# Mutating a minibinder against the Trp operon repressor

The target was the Trp operon repressor from Oceanospirillales.

Target sequence: MLGLIQSQSDKKSLHRVMDVLLTPEEQEAVASRLAIMRALLNGEASQREIASRFGGSIAKVTRCSNYLKRSDEQNKQVLEANI

Starting binder: DEEEEEEDLLEELLMLLYLIFDMLVSGRATVTYDEDERTLIIRRSDGTTIILNLGEYAEVLAKNESAARLLRALLSYANGGKTFEFSAEFEASN

Backbone model:
Amino acid sequence: MLGLIQSQSDKKSLHRVMDVLLTPEEQEAVASRLAIMRALLNGEASQREIASRFGGSIAKVTRCSNYLKRSDEQNKQVLEANI
Amino acid sequence: DEEEEEEDLLEELLMLLYLIFDMLVSGRATVTYDEDERTLIIRRSDGTTIILNLGEYAEVLAKNESAARLLRALLSYANGGKTFEFSAEFEASN
Repeated sequence: MLGLIQSQSDKKSLHRVMDVLLTPEEQEAVASRLAIMRALLNGEASQREIASRFGGSIAKVTRCSNYLKRSDEQNKQVLEANI
Repeated sequence: DEEEEEEDLLEELLMLLYLIFDMLVSGRATVTYDEDERTLIIRRSDGTTIILNLGEYAEVLAKNESAARLLRALLSYANGGKTFEFSAEFEASN
């Protein structure tokens, strides 16, 4: 219980750090990339469908897909920490 | 195309640093940095190890203060290791 409460407080502090250190554009880019990665890992949609959802940037979706292909299973688990 | 690739690497790095930092603050991993190899070594609580080579991002880190500051914040947390120390360090930098 206490560890969980501390973890949530630390996560709010991390989000404050992101607000201070990154521009709004950089934060949006991180959020967009995370959304693309989640969609690719879930397997619910093709890369084309994902690009259409996120403004038609197929190049970005392709790069995210290539990142996942060259990553081993352990690196993919970094992404799963936020899904 | 080259400018777009650099932006893509920056965004990729920022995403990875955020996720690793999130694992740190939630207690799901520990992180050490090997200066000689320029690698982050992430040891997860499930016993697995993730190795991220920062050499591929060296130029992005040199050109982009946001990425460098985020990495420094992550390593400061990993080395100093408490919720309250984390908050104090970032508030002081501003």

Nothing was measured in the laboratory: all structures and effects on binding were computed predictions.

## 1. Y18P, R28F, F90Y

In the starting binder, the first reference, Tyr18 of helix 1 lay against target Leu14, His15, Met18 and Leu34 and hydrogen-bonded to His15. Binder Arg28 grazed target Ala81, while Phe90 made no lasting contact. The variant ranked far lower and could not be placed reliably on the target. Proline probably disrupted the helix and removed aromatic packing, although its effect was not isolated.

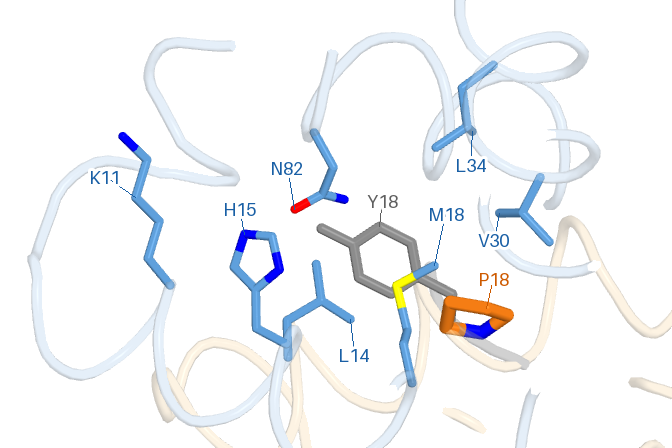
Y18P near target Leu14, His15 and Met18, with the old side chain gray, the new one orange and target residues blue. These views use one predicted model apiece and draw its polar contacts as dashes; some don't hold up in repeat predictions, and the text doesn't count them.

## 2. M15K, S87D, E91R

Binder Met15, on helix 1, nestled among target Arg33, Leu34, Met37 and Leu79; Ser87 and Glu91 had no regular partners. Predicted binding was far weaker, with no dependable pose. A likely cause was putting a positive charge into a largely hydrophobic patch beside an arginine.

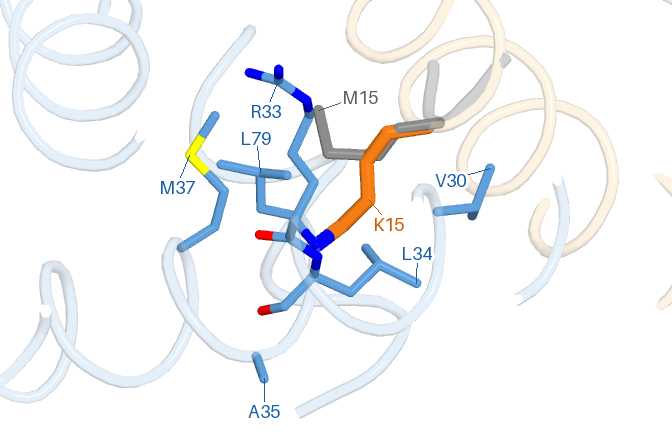
M15K laid onto the earlier pose, among target Arg33, Leu34, Met37 and Leu79.

## 3. L10H, S66Y, R69Y

On binder helix 3, Ser66 hydrogen-bonded to target Glu26 and the backbone of target Leu21, a residue that binder Arg69 also touched. Binder Leu10 made no consistent contact. This variant ranked far worse, and its placement was uncertain. The tyrosines may have crowded a site suited to a small polar side chain.

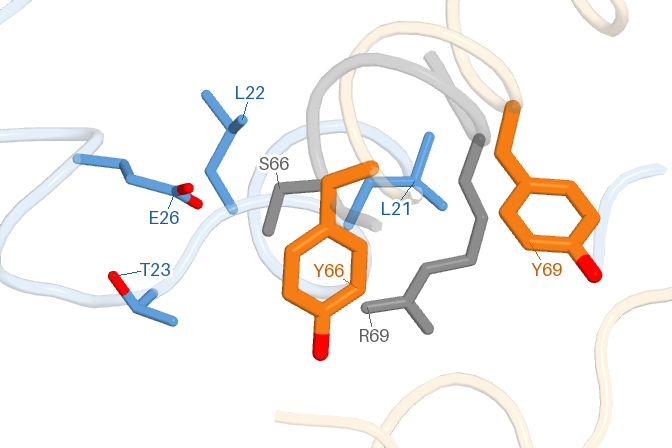
S66Y and R69Y beside target Leu21 and Glu26.

## 4. I20T, N53H

Binder Ile20, on helix 1, only brushed target Val78, and Asn53, on binder strand 3, had no stable partner. The pair ranked higher and became the reference. Thr20 remained marginal, while His53 hydrogen-bonded to target Gln74 and, through its backbone, to Asn75. These bonds plausibly outweighed binder Ile50 losing contact with Gln74, though Thr20 may also have contributed.

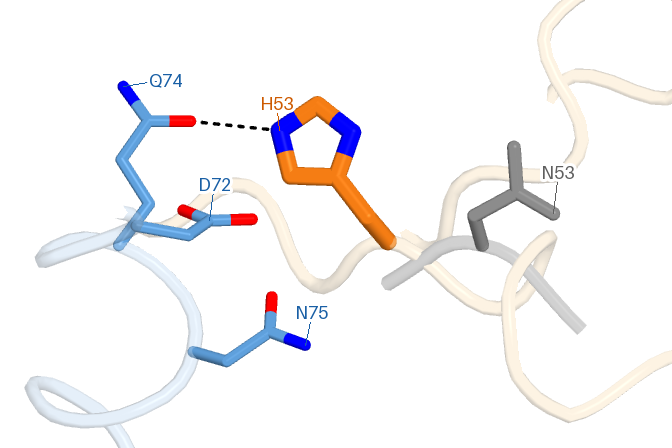
N53H with target Asp72, Gln74 and Asn75.

## 5. L16M

Leu16 of binder helix 1 rested on target Tyr67 and Val78. Methionine there was predicted to diminish binding. It kept Val78 but exchanged Tyr67 for target Leu79, suggesting that branched leucine fitted this surface better than a more flexible chain.

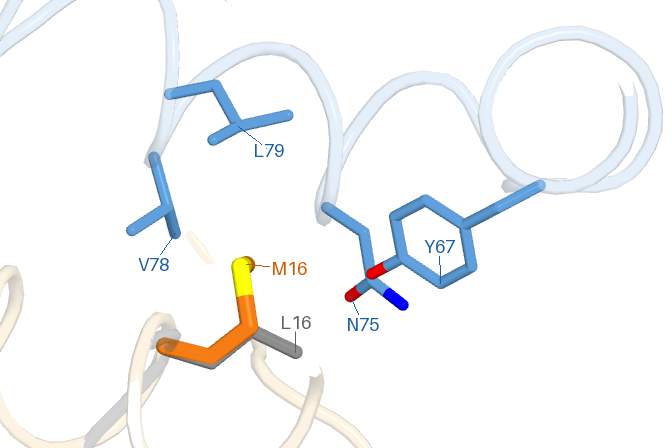
L16M among target Tyr67, Val78 and Leu79.

## 6. L14P, L16E

Binder Leu14 met target Glu26 and Val30, while binder Leu16 met Tyr67 and Val78. Replacing both gave far weaker predicted binding. No reliable complex emerged, perhaps because proline distorted helix 1, glutamate brought charge to a nonpolar contact, or both.

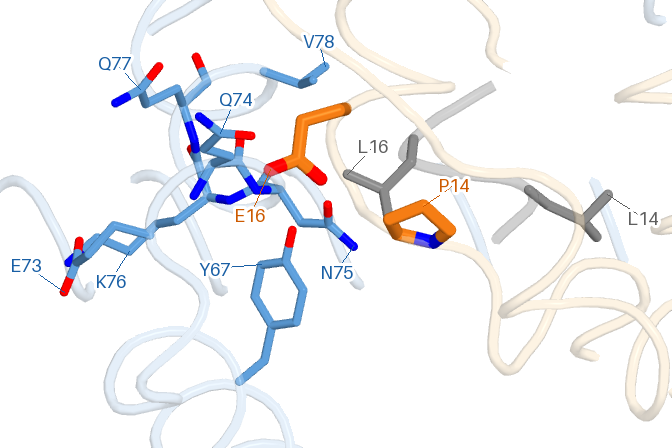
L16E and L14P laid onto the earlier pose, with target Tyr67, Asn75 and Val78.

## 7. E56K

Glu56, in a binder loop, lightly touched target Arg70 and Asn75. Reversing its charge was predicted to boost binding, and the variant became the reference. Lys56 formed a salt bridge with target Glu73, and binder Tyr18 gained packing against target His15. Those gains apparently outweighed the lysine's proximity to positive Arg70 and the loss of that arginine's salt bridge with binder Glu12.

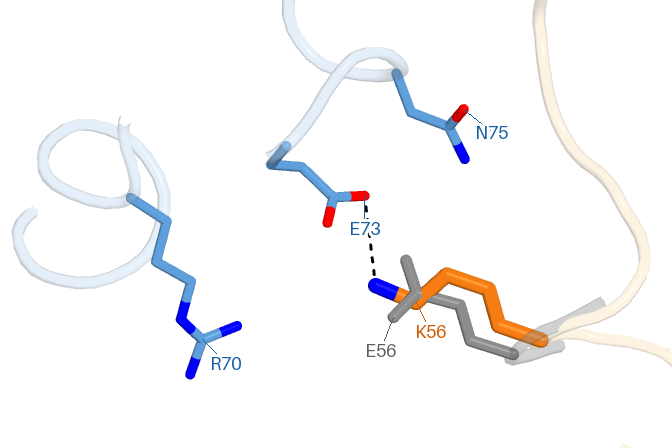
E56K near target Arg70, Glu73 and Asn75.

## 8. L14Q, L19I, L52I

Binder Leu14 contacted target Leu22, Glu26 and Val30. Further along helix 1, Leu19 lay against target Leu34, Leu79 and Asn82, while Leu52 of strand 3 met target Asn75 and Val78. The variant ranked far lower. Ile19 retained its neighbors and added Val78, but Gln14 and Ile52 made only glancing contact, and binder Tyr18 lost target His15. Looser packing at several sites was the likely cost.

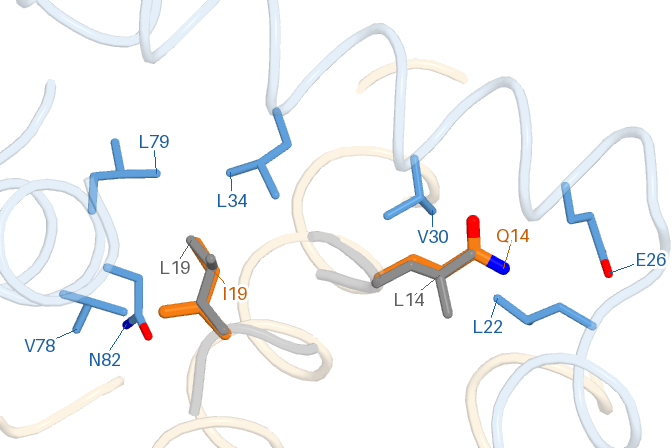
L19I and L14Q with target Leu22, Val30, Leu34 and Leu79.

## 9. E11N, I42R

Glu11 of binder helix 1 formed salt bridges with target Arg33 and Lys60 and touched Ala29; Ile42 of strand 2 skimmed target Val78. Predicted binding was weaker. Short, neutral Asn11 lost the bridges, and a new hydrogen bond from Arg42 to target Asn75 seemingly could not compensate.

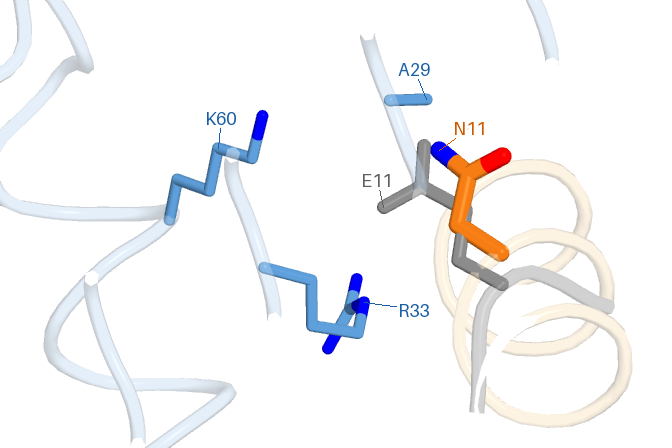
E11N beside target Ala29, Arg33 and Lys60.

## 10. L19N, Y77H

Binder Leu19 sat against target Leu34, Leu79 and Asn82, and Tyr77 of helix 3 just reached target Asp10. The pair ranked far worse. Asn19 hydrogen-bonded to Asn82 but left the leucines, and His77 found no lasting partner. The polar bond was probably a poor exchange for hydrophobic contact.

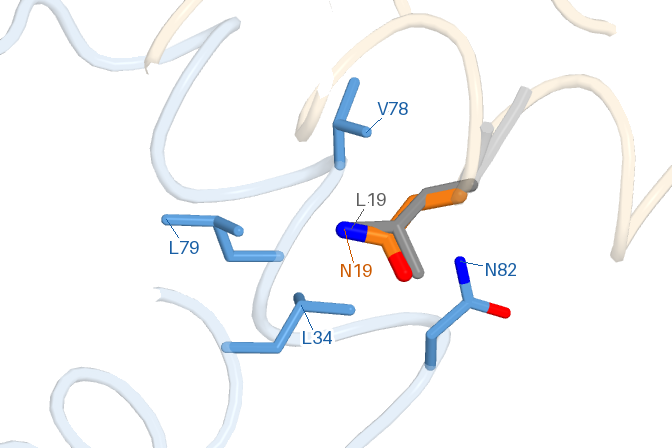
L19N among target Leu34, Val78, Leu79 and Asn82.

## 11. L19Q, H53A, E85Q

Besides Leu19 and its mostly hydrophobic contacts, this variant replaced binder His53, bonded to target Gln74 and Asn75, and Glu85, an unengaged loop residue. It was predicted to diminish binding greatly. Gln19 kept target Leu34 and hydrogen-bonded to Arg38 and the Val78 backbone, whereas Ala53 lost the histidine's contacts. Either that loss or the polarity at position 19 could have been responsible.

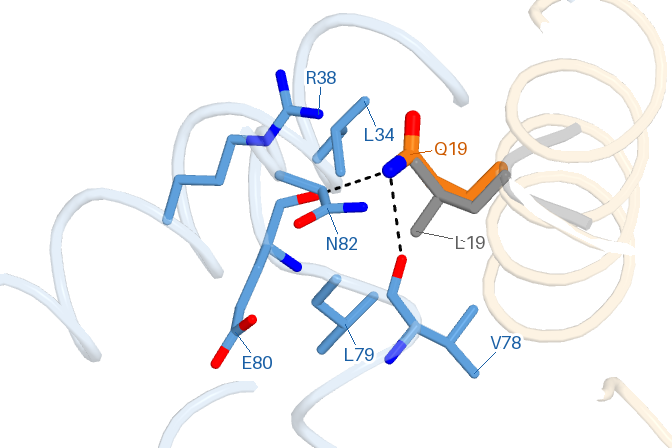
L19Q with target Leu34, Arg38 and Val78.

## 12. L19F, M23Y, L52N

Binder Leu19 and Met23 both touched target Asn82, with Leu19 also reaching Leu34 and Leu79; binder Leu52 covered target Asn75 and Val78. The combination ranked far lower and yielded no trustworthy pose. The aromatic rings may have overfilled the site while asparagine removed nonpolar support.

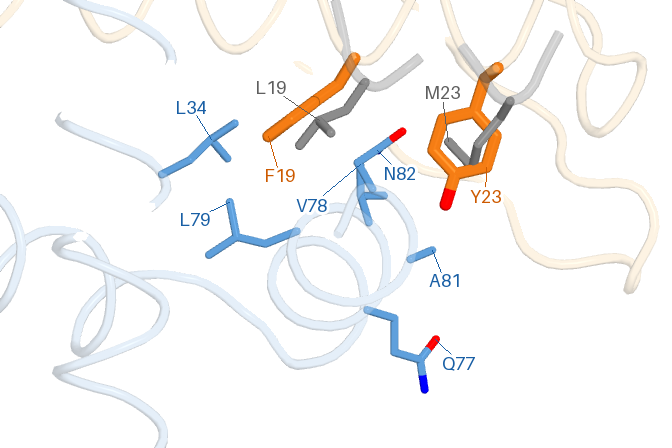
L19F and M23Y near target Leu34, Leu79 and Asn82.

## 13. S45K, H53N

Binder loop residue Ser45 had no regular contact, whereas His53 engaged target Gln74 and Asn75. The variant ranked worse. Neither new residue held on to the target, and binder Lys56 lost its bridge to target Glu73. Because Thr20 was still present, this supported a role for histidine in variant 4, although S45K clouded the comparison.

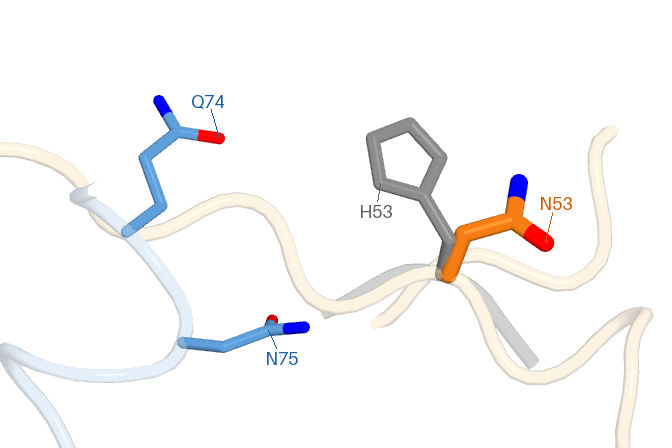
H53N beside target Gln74 and Asn75.

## 14. L10K, F21Y, K82R

On binder helix 1, Phe21 leaned on target Leu14; binder Leu10 and loop residue Lys82 lacked consistent partners. Predicted binding was stronger, and all three mutations entered the reference. Lys10 packed against target Glu26 and formed a salt bridge with it, Tyr21 kept the Leu14 contact, and Arg82 stayed unengaged. The new charge pair offered the simplest explanation, but was not tested alone.

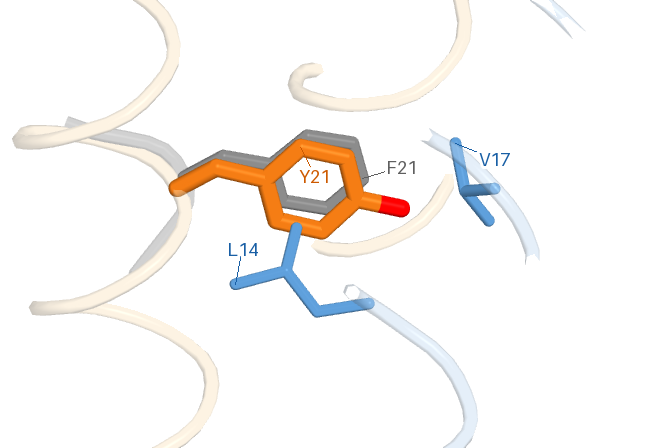
F21Y near target Leu14 and Val17.

## 15. R82K

Binder Arg82, which made no persistent target contact, reverted to lysine. The variant ranked about the same, and the reference kept arginine. Lys82 was equally unengaged, though binder Leu70 lost contact with target Leu21. The previous gain therefore probably came from L10K, F21Y or both.

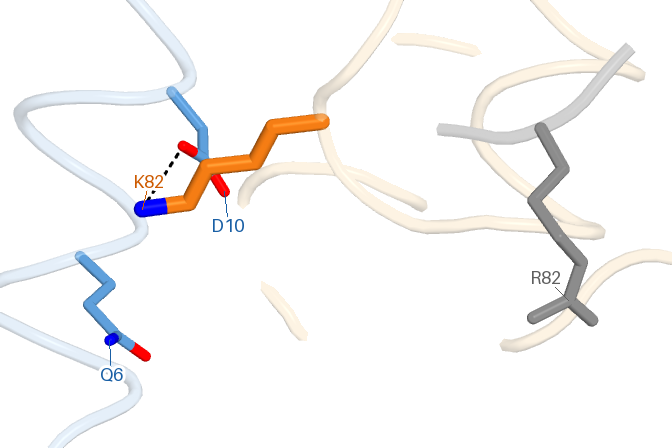
R82K, with the old binder laid onto the new pose and target Gln6 and Asp10 drawn.

## 16. L19F, R28K

Binder Leu19 now contacted target Leu34, Val78, Leu79 and Asn82, and binder loop residue Arg28 hydrogen-bonded to Asn82. The pair ranked far worse. Phe19 lost Val78 and Lys28 lost the bond, while contacts from binder Leu52 and His53 also thinned. The larger ring may have displaced its neighbors, but its effect could not be separated from that of R28K.

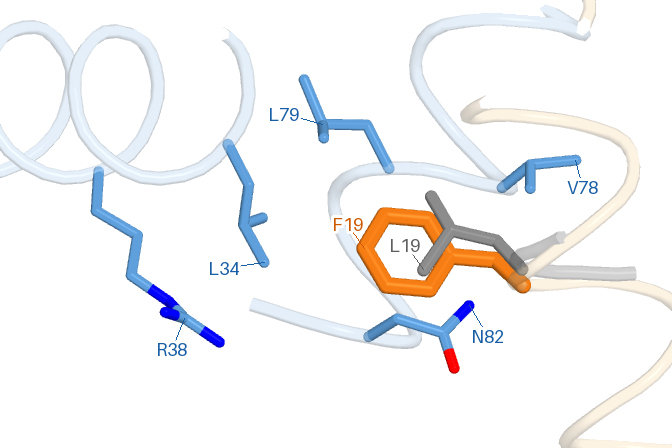
L19F among target Leu34, Val78, Leu79 and Asn82.

## 17. L14F, D22E

Binder Leu14 lay across target Leu22, Glu26 and Val30, while binder Asp22 touched the target's own Leu14. Predicted binding became far weaker. Phe14 lost Glu26, and Glu22 only grazed its partner. Target Glu26 also lost packing with binder Lys10 and its hydrogen bond to binder Ser66, suggesting that added bulk disturbed this cluster.

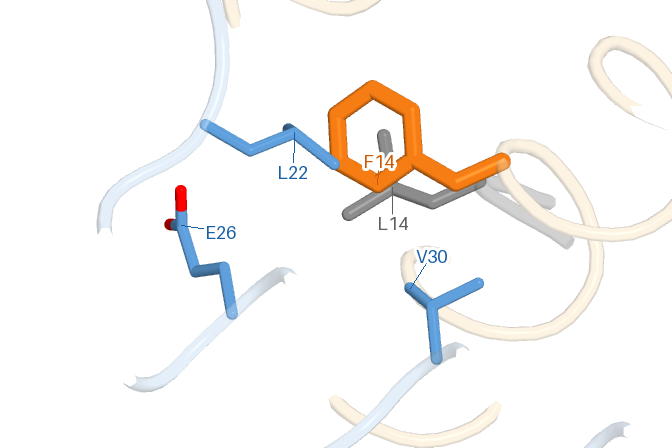
L14F beside target Leu22, Glu26 and Val30.

## The final design and what the predictions favored

Variant 14 was the overall best and ranked far higher than the start. It carried L10K, I20T, F21Y, N53H, E56K and K82R, and its interface was predicted with confidence.

Final binder: DEEEEEEDLKEELLMLLYLTYDMLVSGRATVTYDEDERTLIIRRSDGTTIILHLGKYAEVLAKNESAARLLRALLSYANGGRTFEFSAEFEASN

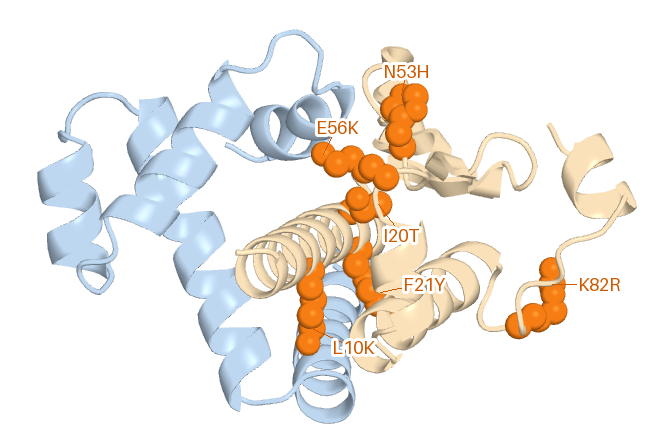
The final complex, with the target pale blue, the binder pale orange and side chains that differ from the start as orange spheres.

The predictions favored a hydrophobic face on binder helix 1: leucine at 14, 16 and 19, methionine at 15, and aromatic rings at 18 and 21. Shape appeared to matter alongside hydrophobicity, since even L16M ranked lower. Every variant replacing binder Leu14 or Leu19 ranked far lower, though each carried other mutations too.

Around that face, the favored binder matched the target's charges: Lys10 with target Glu26, Glu11 with target Arg33 and Lys60, and Lys56 with target Glu73. Strand 3 supplied nonpolar Leu52 and hydrogen-bonding His53, a loop supplied Arg28 to bond with target Asn82, and helix 3 supplied small, polar Ser66.

The predictions argued against proline in helix 1, charged or polar replacements on its hydrophobic face, and bulky rings at binder positions 14, 19, 66 and 69. New polar contacts were favored when they extended the interface and left its hydrophobic center largely intact.